# Fitting a Minibinder to a Viral Head-to-Tail Stopper

How do you grip a surface that mixes greasy side chains with charges and exposed backbone? That is the problem posed by our site on the head-to-tail stopper from Likavirus, where hydrophobic strands lie among polar loops.

The target sequence, possibly a single domain, is: MTLTDYEAISNLPVGSKVIDNDGDTGEKLANGEWYVPGFGSKQDAYFFTLPVEVETLGEVGPSFRTADMPDIHTLRDLEALPDGTLIVGLDPQETIRFKQDGNWIDPKKPVGTTWGLNTYVLARRYGVQVVLQPV

Our helical minibinder starts as: SDDDDDKKKVKFFVKLIKSSKYSEQGKINLLTLIASIIKRARKRGSKKLLQFILEALEKLLASKKVKSSIIKKFIIKLIKTVKRILSQ

Predicted complex (target, then binder):
């Protein structure tokens, strides 16, 4: 089945597998996002280059994916992350925090503003994911 | 504004992508967040932000600070996506 309309791609059932005109594959996740190998999760249909070929309709059970960005839900785990770590909230605005000199800061704001309470509230209320850490 | 916030995120993510401190997977994760920003900018109709992101990605690719073929492919795909959105 060949799709040339982004709305049609977006409306594919969960577990559907597609390949786009560049040869990039995708799997529709339960949260309505697309997982694209090599490009991670959080993609929408506009990521794909038209036309899109539907390889599998979502009647097949969802495949498991290793988490690319581990979830953090506890204060202890948050405090244990090293300096240079970036986290992202699961809030709609995808709030970011960066660990610098032992503190979680908003890297979009001037130096010297931050304290951990907002980061801990973010983690407790929405959850956070680790985007990256220094090697 | 949301657009100003997202612009600052893109600047920060590009800075980290250029850094040798971070792994290939970490940089893939940053590009995934840039893709999320592109999605939000599209939904808001924020053409100026989309143009900023396009220029930032093109500049990143031209800088030669990205060695990974996987990272380059991702950047090229995002450039393509933004150009497609802007042509609508």
């Amino acid at each position: 089945m060949t799709l040339t309309d982004y709305e049609a791609i977006s409306n594919l059932p969960v577990g559907s597998k597609v390949i786009d005109n560049d040869g990039d594959t995708g799997e529709k996740l339960a949260n309505g996002e697309w997982y694209v190998p090599g490009f991670g999760s959080k993609q929408d249909a506009y990521f794909f280059t038209l036309p899109v070929e539907v390889e599998t309709l979502g009647e097949v059970g969802p495949s498991f994916r290793t988490a690319d960005m581990p979830d953090i839900h506890t204060l202890r785990d948050l405090e244990a992350l090293p300096d240079g770590t970036l986290i992202v909230g699961l809030d709609p605005q995808e709030t970011i925090r960066f660990k610098q000199d032992g503190n979680w800061i908003d890297p979009k704001k001037p130096v010297g503003t931050t304290w951990g309470l907002n980061t801990y509230v973010l983690a407790r209320r929405y959850g956070v994911q680790v985007v990256l850490q220094p090697v | 504004s949301d657009d100003d916030d997202d612009k600052k995120k893109v600047k920060f993510f590009v800075k980290l992508i250029k850094s040798s401190k971070y792994s290939e997977q970490g940089k893939i994760n940053l590009l995934t967040l840039i893709a999320s920003i592109i999605k939000r900018a599209r939904k808001r109709g924020s053409k100026k932000l989309l143009q900023f992101i396009l220029e930032a990605l093109e500049k990143l690719l031209a800088s030669k600070k990205v060695k990974s073929s996987i990272i380059k492919k991702f950047i090229i795909k995002l450039i393509k996506t933004v150009k497609r959105i802007l042509s609508q």

Every structure and binding outcome here is a computer prediction, with nothing measured at the bench. Each round mutates the template, meaning the best design so far. Mutated residues always belong to the binder, and the partners they touch belong to the target.

## Helix 1 and the target's strands

We begin with phenylalanine 13 to tyrosine. The phenylalanine rests against the target's Leu86 and Ile96. Predicted stability is essentially unchanged, so the template stays. Tyrosine keeps both partners, which suggests that the ring does the work and the added hydroxyl is tolerated.

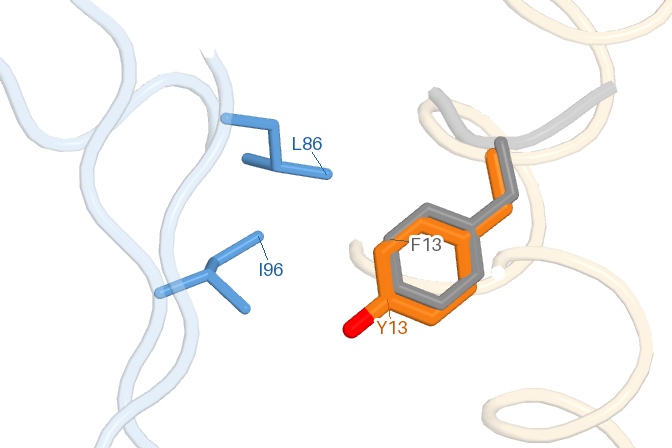
Phenylalanine 13 to tyrosine beside Leu86 and Ile96, with the old side chain gray, the new one orange and target residues blue. Dashes in these pictures mark polar contacts in a single prediction; the description keeps to bonds found in a majority of the models.

Next comes leucine 16 to valine, where the leucine touches the target's Phe98. Again we see no clear predicted gain or loss, and we keep the template. Valine only grazes Leu132, but the binder's Phe12 and Leu33 pick up contacts, perhaps offsetting those that disappear.

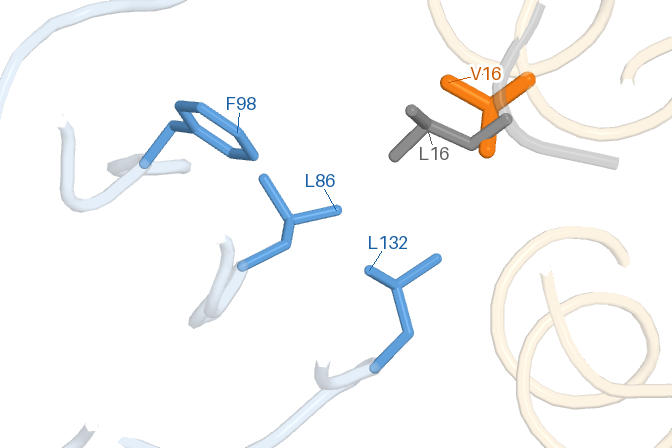
Leucine 16 to valine, with the target's Leu86, Phe98 and Leu132.

Now take phenylalanine 13 to arginine, replacing the ring that lies on Leu86 and Ile96. This is predicted to destabilize the complex severely, and no reliable binding arrangement emerges. A patch that accepts either aromatic ring probably cannot pay the cost of burying a charge.

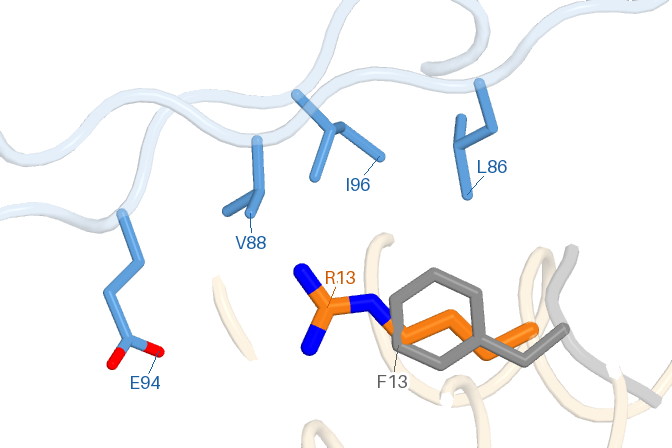
Phenylalanine 13 to arginine, near the target's Leu86, Val88, Glu94 and Ile96.

## Along helix 2

This round pairs asparagine 29 to tryptophan with arginine 42 to isoleucine. The asparagine hydrogen-bonds to the backbone of the target's Asp68 and Val131, while the arginine forms a salt bridge with Asp44 and leans on Tyr46. The predicted result is a draw, and neither mutation is kept. Those polar links vanish, but tryptophan lies against the target's Lys42, Met69 and Val131, and isoleucine retains Tyr46. Nonpolar packing may be compensating.

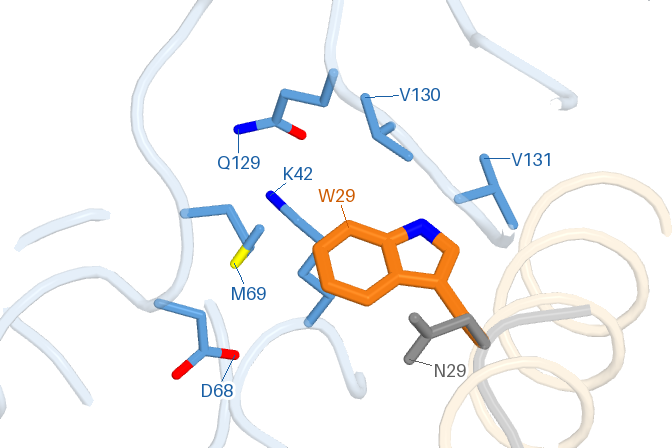
Asparagine 29 to tryptophan, among the target's Lys42, Asp68, Met69 and Val131.

Then we have leucine 30 to alanine, at a residue nestled against the target's Val131 and Leu132. The mutation is predicted to stabilize the complex, and it enters the template. Alanine hardly reaches either partner, yet the binder's Leu16 adds contacts with Leu86 and Leu132, and its Ser36 meets the target's Lys42. Removing bulk here plausibly lets the neighbors settle closer.

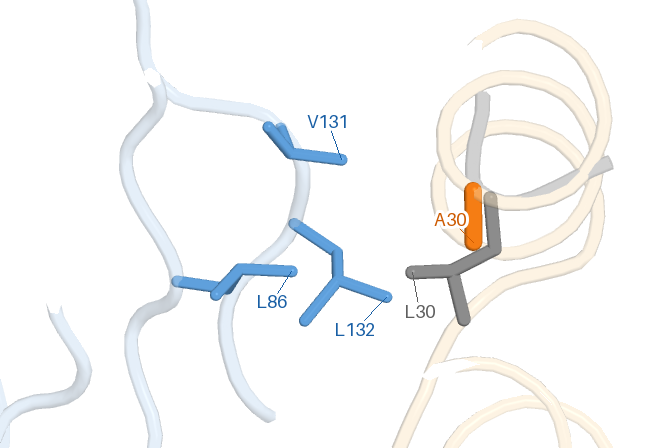
Leucine 30 to alanine, with the target's Leu86, Val131 and Leu132.

## Helix 4 and the loop after helix 1

In helix 4, we combine lysine 73 to arginine with lysine 77 to glutamate. Lys73 lies on the target's Phe39, and Lys77 touches Phe47 and forms salt bridges with Asp20, Asp22 and Asp24. The pair brings a large predicted loss. The binder shifts, leaving arginine without a lasting partner and glutamate against Gly38. Repulsion from the aspartates is a likely cause, though this round cannot separate the two mutations.

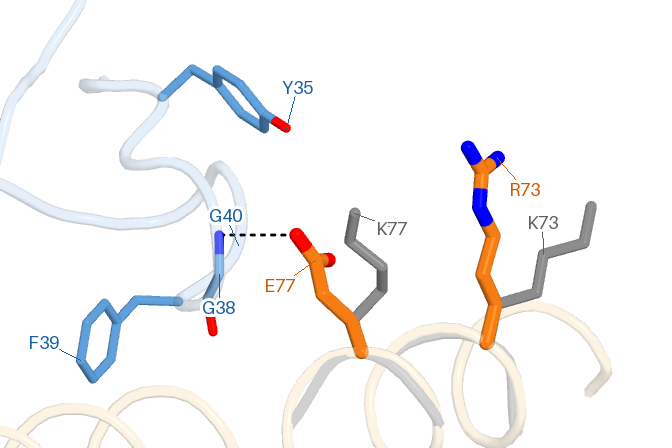
Lysine 73 to arginine and lysine 77 to glutamate near the target's Gly38 and Phe39, with the old binder overlaid on the new pose.

In the loop, we try tyrosine 22 to leucine. The tyrosine spans the target's Leu132, Gln133 and Pro134 and hydrogen-bonds to the backbone of Gly84. The complex is predicted to be strongly destabilized. Leucine holds only Leu132, and helix 1 sheds contacts too, so the broad ring and its hydrogen bond may anchor this whole region.

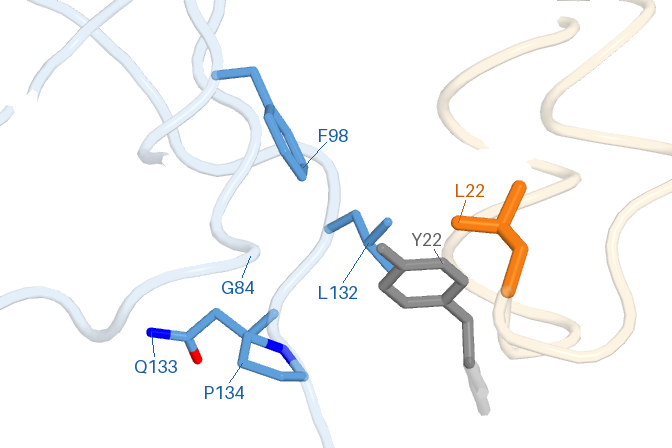
Tyrosine 22 to leucine, with the target's Gly84, Leu132, Gln133 and Pro134.

Serine 87 to alanine alters a helix 4 residue with no persistent partner. The prediction barely moves, and the template stands. Alanine also stays clear of the target, which probably explains the indifference.

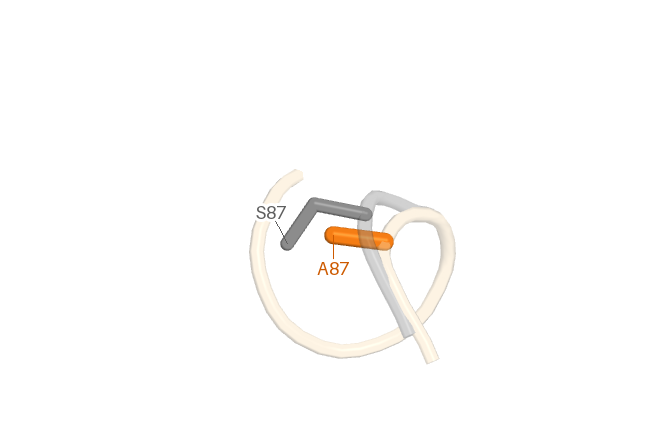
Serine 87 to alanine, with no target residue near enough to draw.

## Where helices 2 and 4 meet the target's loops

Two mutations arrive together in helix 2: isoleucine 28 to lysine and lysine 39 to serine. The isoleucine brushes the target's Gly38, and the original lysine touches Asp44 and forms a salt bridge with Glu33. We get a predicted gain, and both join Ala30 in the template. Lys28 still only skims Gly38, while Ser39 gives up the salt bridge and hydrogen-bonds to Asp44. A short hydrogen-bond donor may suit that aspartate, but we cannot credit either mutation alone.

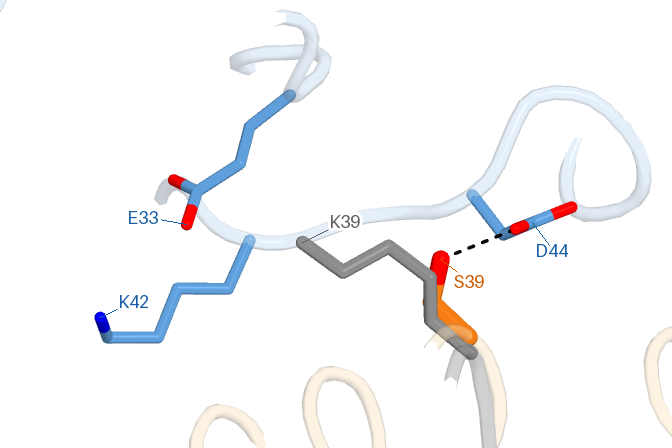
Lysine 39 to serine, with the target's Glu33, Lys42 and Asp44.

Consider leucine 33 to histidine together with lysine 73 to glutamate. The leucine sits among the target's Lys42, Val88 and Val131, and the lysine rests on Phe39. This combination is predicted to destabilize the complex. Both replacements keep those partners, so the contacts say little. A polar ring between valines could be costly, as could a negative charge near the aspartates.

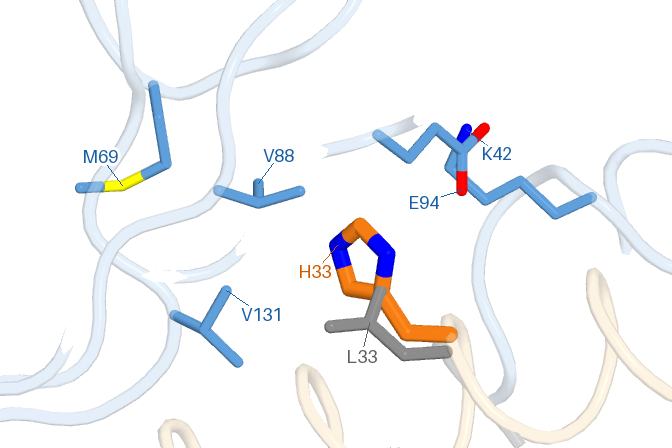
Leucine 33 to histidine, among the target's Lys42, Val88 and Val131.

Now we make a single mutation, lysine 77 to phenylalanine. In this template, the lysine pairs with the target's Asp22 and Asp24 and lies along Phe39 and Phe47. The predicted loss is large. The binder moves, the new ring lands on Pro62, and helix 2 loses contacts. Apparently a hydrophobic ring cannot substitute for the positive charge.

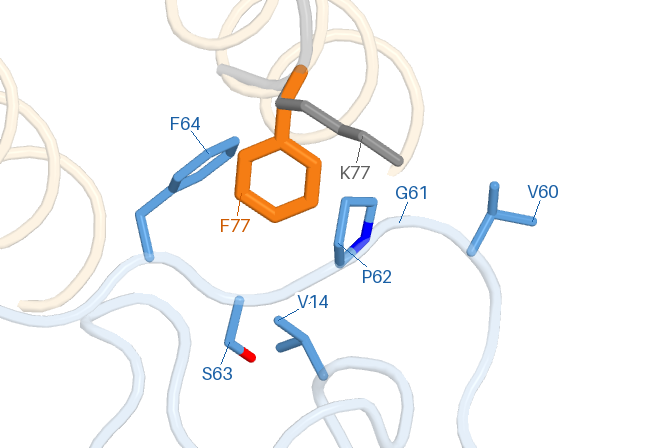
Lysine 77 to phenylalanine near the target's Val60, Pro62 and Phe64, with the old binder superimposed on the new pose.

Nearby, phenylalanine 74 to methionine replaces a ring that leans on the target's Phe39. This is predicted to destabilize the complex greatly. Methionine still reaches Phe39, but the binder's Lys73 no longer does, and helix 2 rearranges its contacts. A flexible chain may be a poor stand-in for rigid aromatic packing.

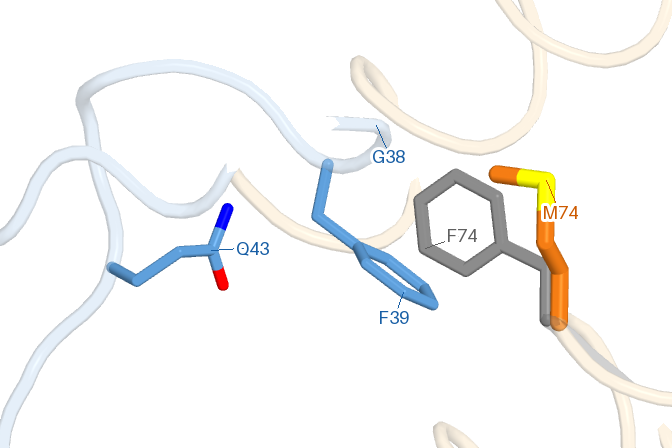
Phenylalanine 74 to methionine, with the target's Gly38, Phe39 and Gln43.

What about serine 36 to threonine? The serine touches the target's Lys42 and hydrogen-bonds to Glu94. One added methyl group produces a large predicted loss. Threonine keeps Lys42 but drops the hydrogen bond, perhaps because branching turns its hydroxyl away.

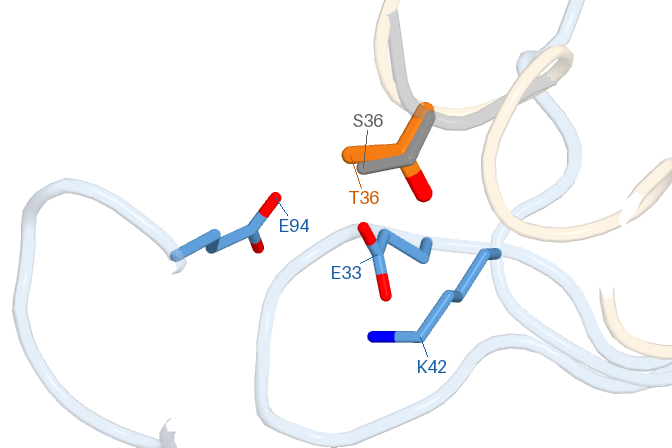
Serine 36 to threonine, with the target's Glu33, Lys42 and Glu94.

## The hydrophobic patch and the polar edges

We now pair phenylalanine 12 to histidine with arginine 84 to valine. The phenylalanine touches the target's Phe98 and Pro107. The arginine lies against Tyr6, Tyr46 and Thr49, hydrogen-bonding to Thr49 and the backbone of Tyr46, Phe47 and Phe48. Together they are predicted to destabilize the complex sharply. Histidine retains both partners, whereas valine keeps only Tyr6. The missing hydrogen bonds are the obvious suspect, although the more polar ring may share the blame.

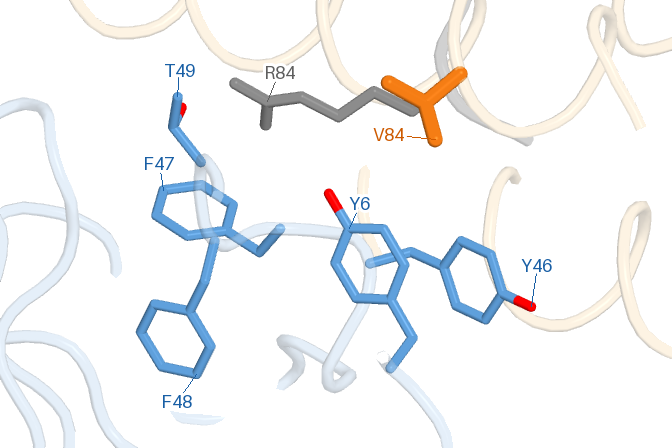
Arginine 84 to valine, with the target's Tyr6, Tyr46, Phe47, Phe48 and Thr49.

Back in helix 1, we try leucine 16 to phenylalanine. The leucine now touches the target's Leu86, Phe98 and Leu132. A predicted loss follows, even though the ring keeps the same partners. Since the smaller valine was tolerated in an earlier template, crowding is a reasonable guess.

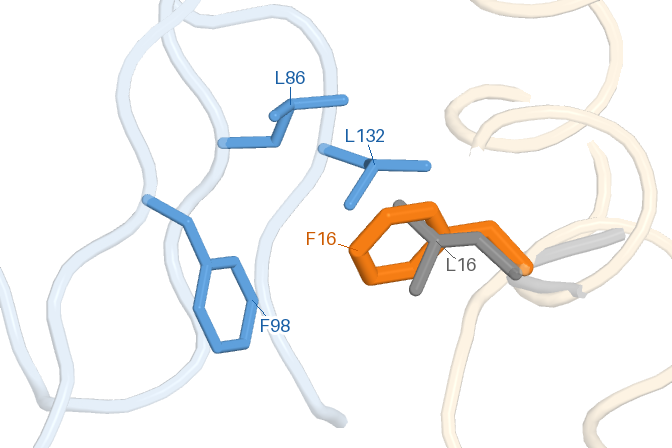
Leucine 16 to phenylalanine, among the target's Leu86, Phe98 and Leu132.

Serine 36 to glutamine revisits the residue that touches the target's Lys42 and bonds to Glu94. The complex is predicted to be destabilized, though less than with threonine. Glutamine also keeps Lys42 and misses Glu94, suggesting that this hydrogen bond depends on serine's compact shape.

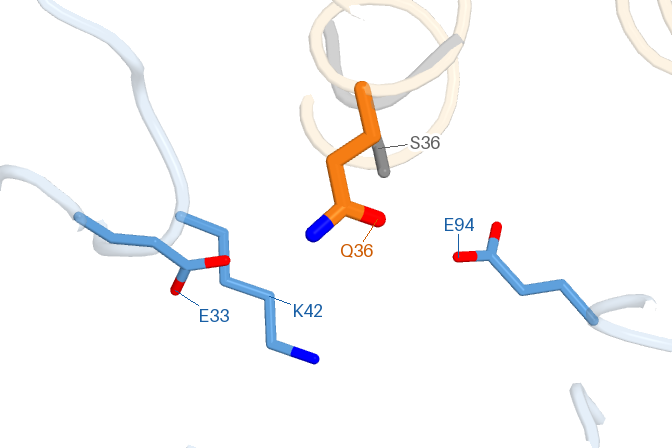
Serine 36 to glutamine, with the target's Glu33, Lys42 and Glu94.

With lysine 77 to glutamine, a neutral amide replaces the charge that engages the target's Asp22 and Asp24. The outcome is a large predicted loss. The binder shifts, and glutamine finds no stable partner. Every replacement tried here removes the positive charge and displaces the binder, so those salt bridges probably set its position.

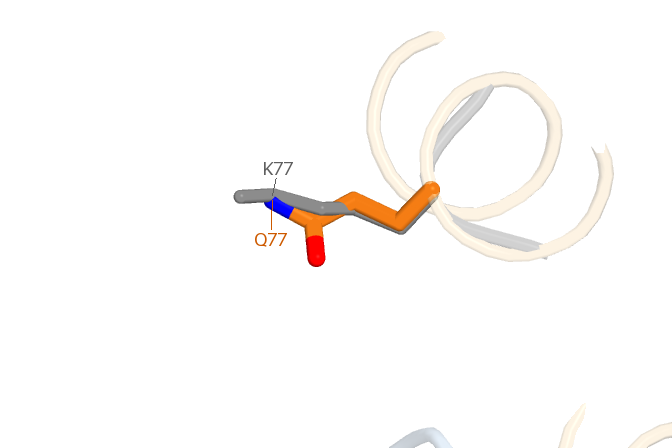
Lysine 77 to glutamine, with the old binder overlaid on the new pose and no target residue close enough to draw.

## The whole interface

The best design carries leucine 30 to alanine, isoleucine 28 to lysine and lysine 39 to serine. It is predicted to form a far more stable complex than the starting design, with a confidently modelled interface.

Its sequence is: SDDDDDKKKVKFFVKLIKSSKYSEQGKKNALTLIASIISRARKRGSKKLLQFILEALEKLLASKKVKSSIIKKFIIKLIKTVKRILSQ

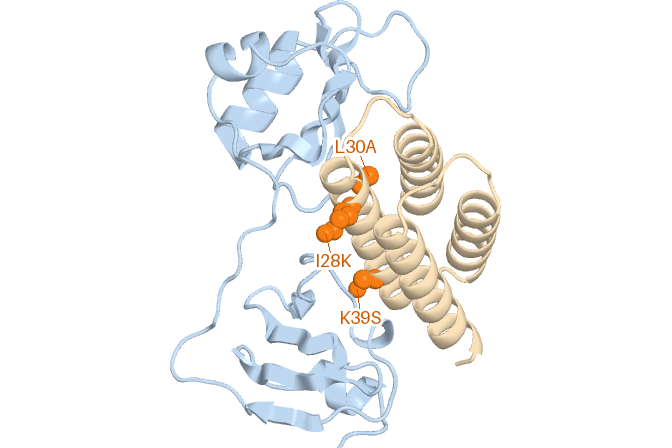
The final complex, with the target pale blue, the binder pale orange and the side chains that differ from the start as orange spheres.

So what does this target want? On its hydrophobic strands, the predictions favor an aromatic ring at binder position 13, a modest aliphatic residue at 16, alanine at 30 and tyrosine at 22. Along its loops, they favor the binder's Lys77 facing the aspartates, Phe74 against the target's Phe39, and Ser36 bonded to Glu94.

Paired mutations give more tentative support for the binder's Lys28 and Ser39, and for keeping Phe12, Leu33, Lys73 and Arg84. The predictions argue against putting a charge like arginine's at binder position 13, enlarging 16 or 36, giving up the ring at 22 or 74, and removing the positive charge at 77.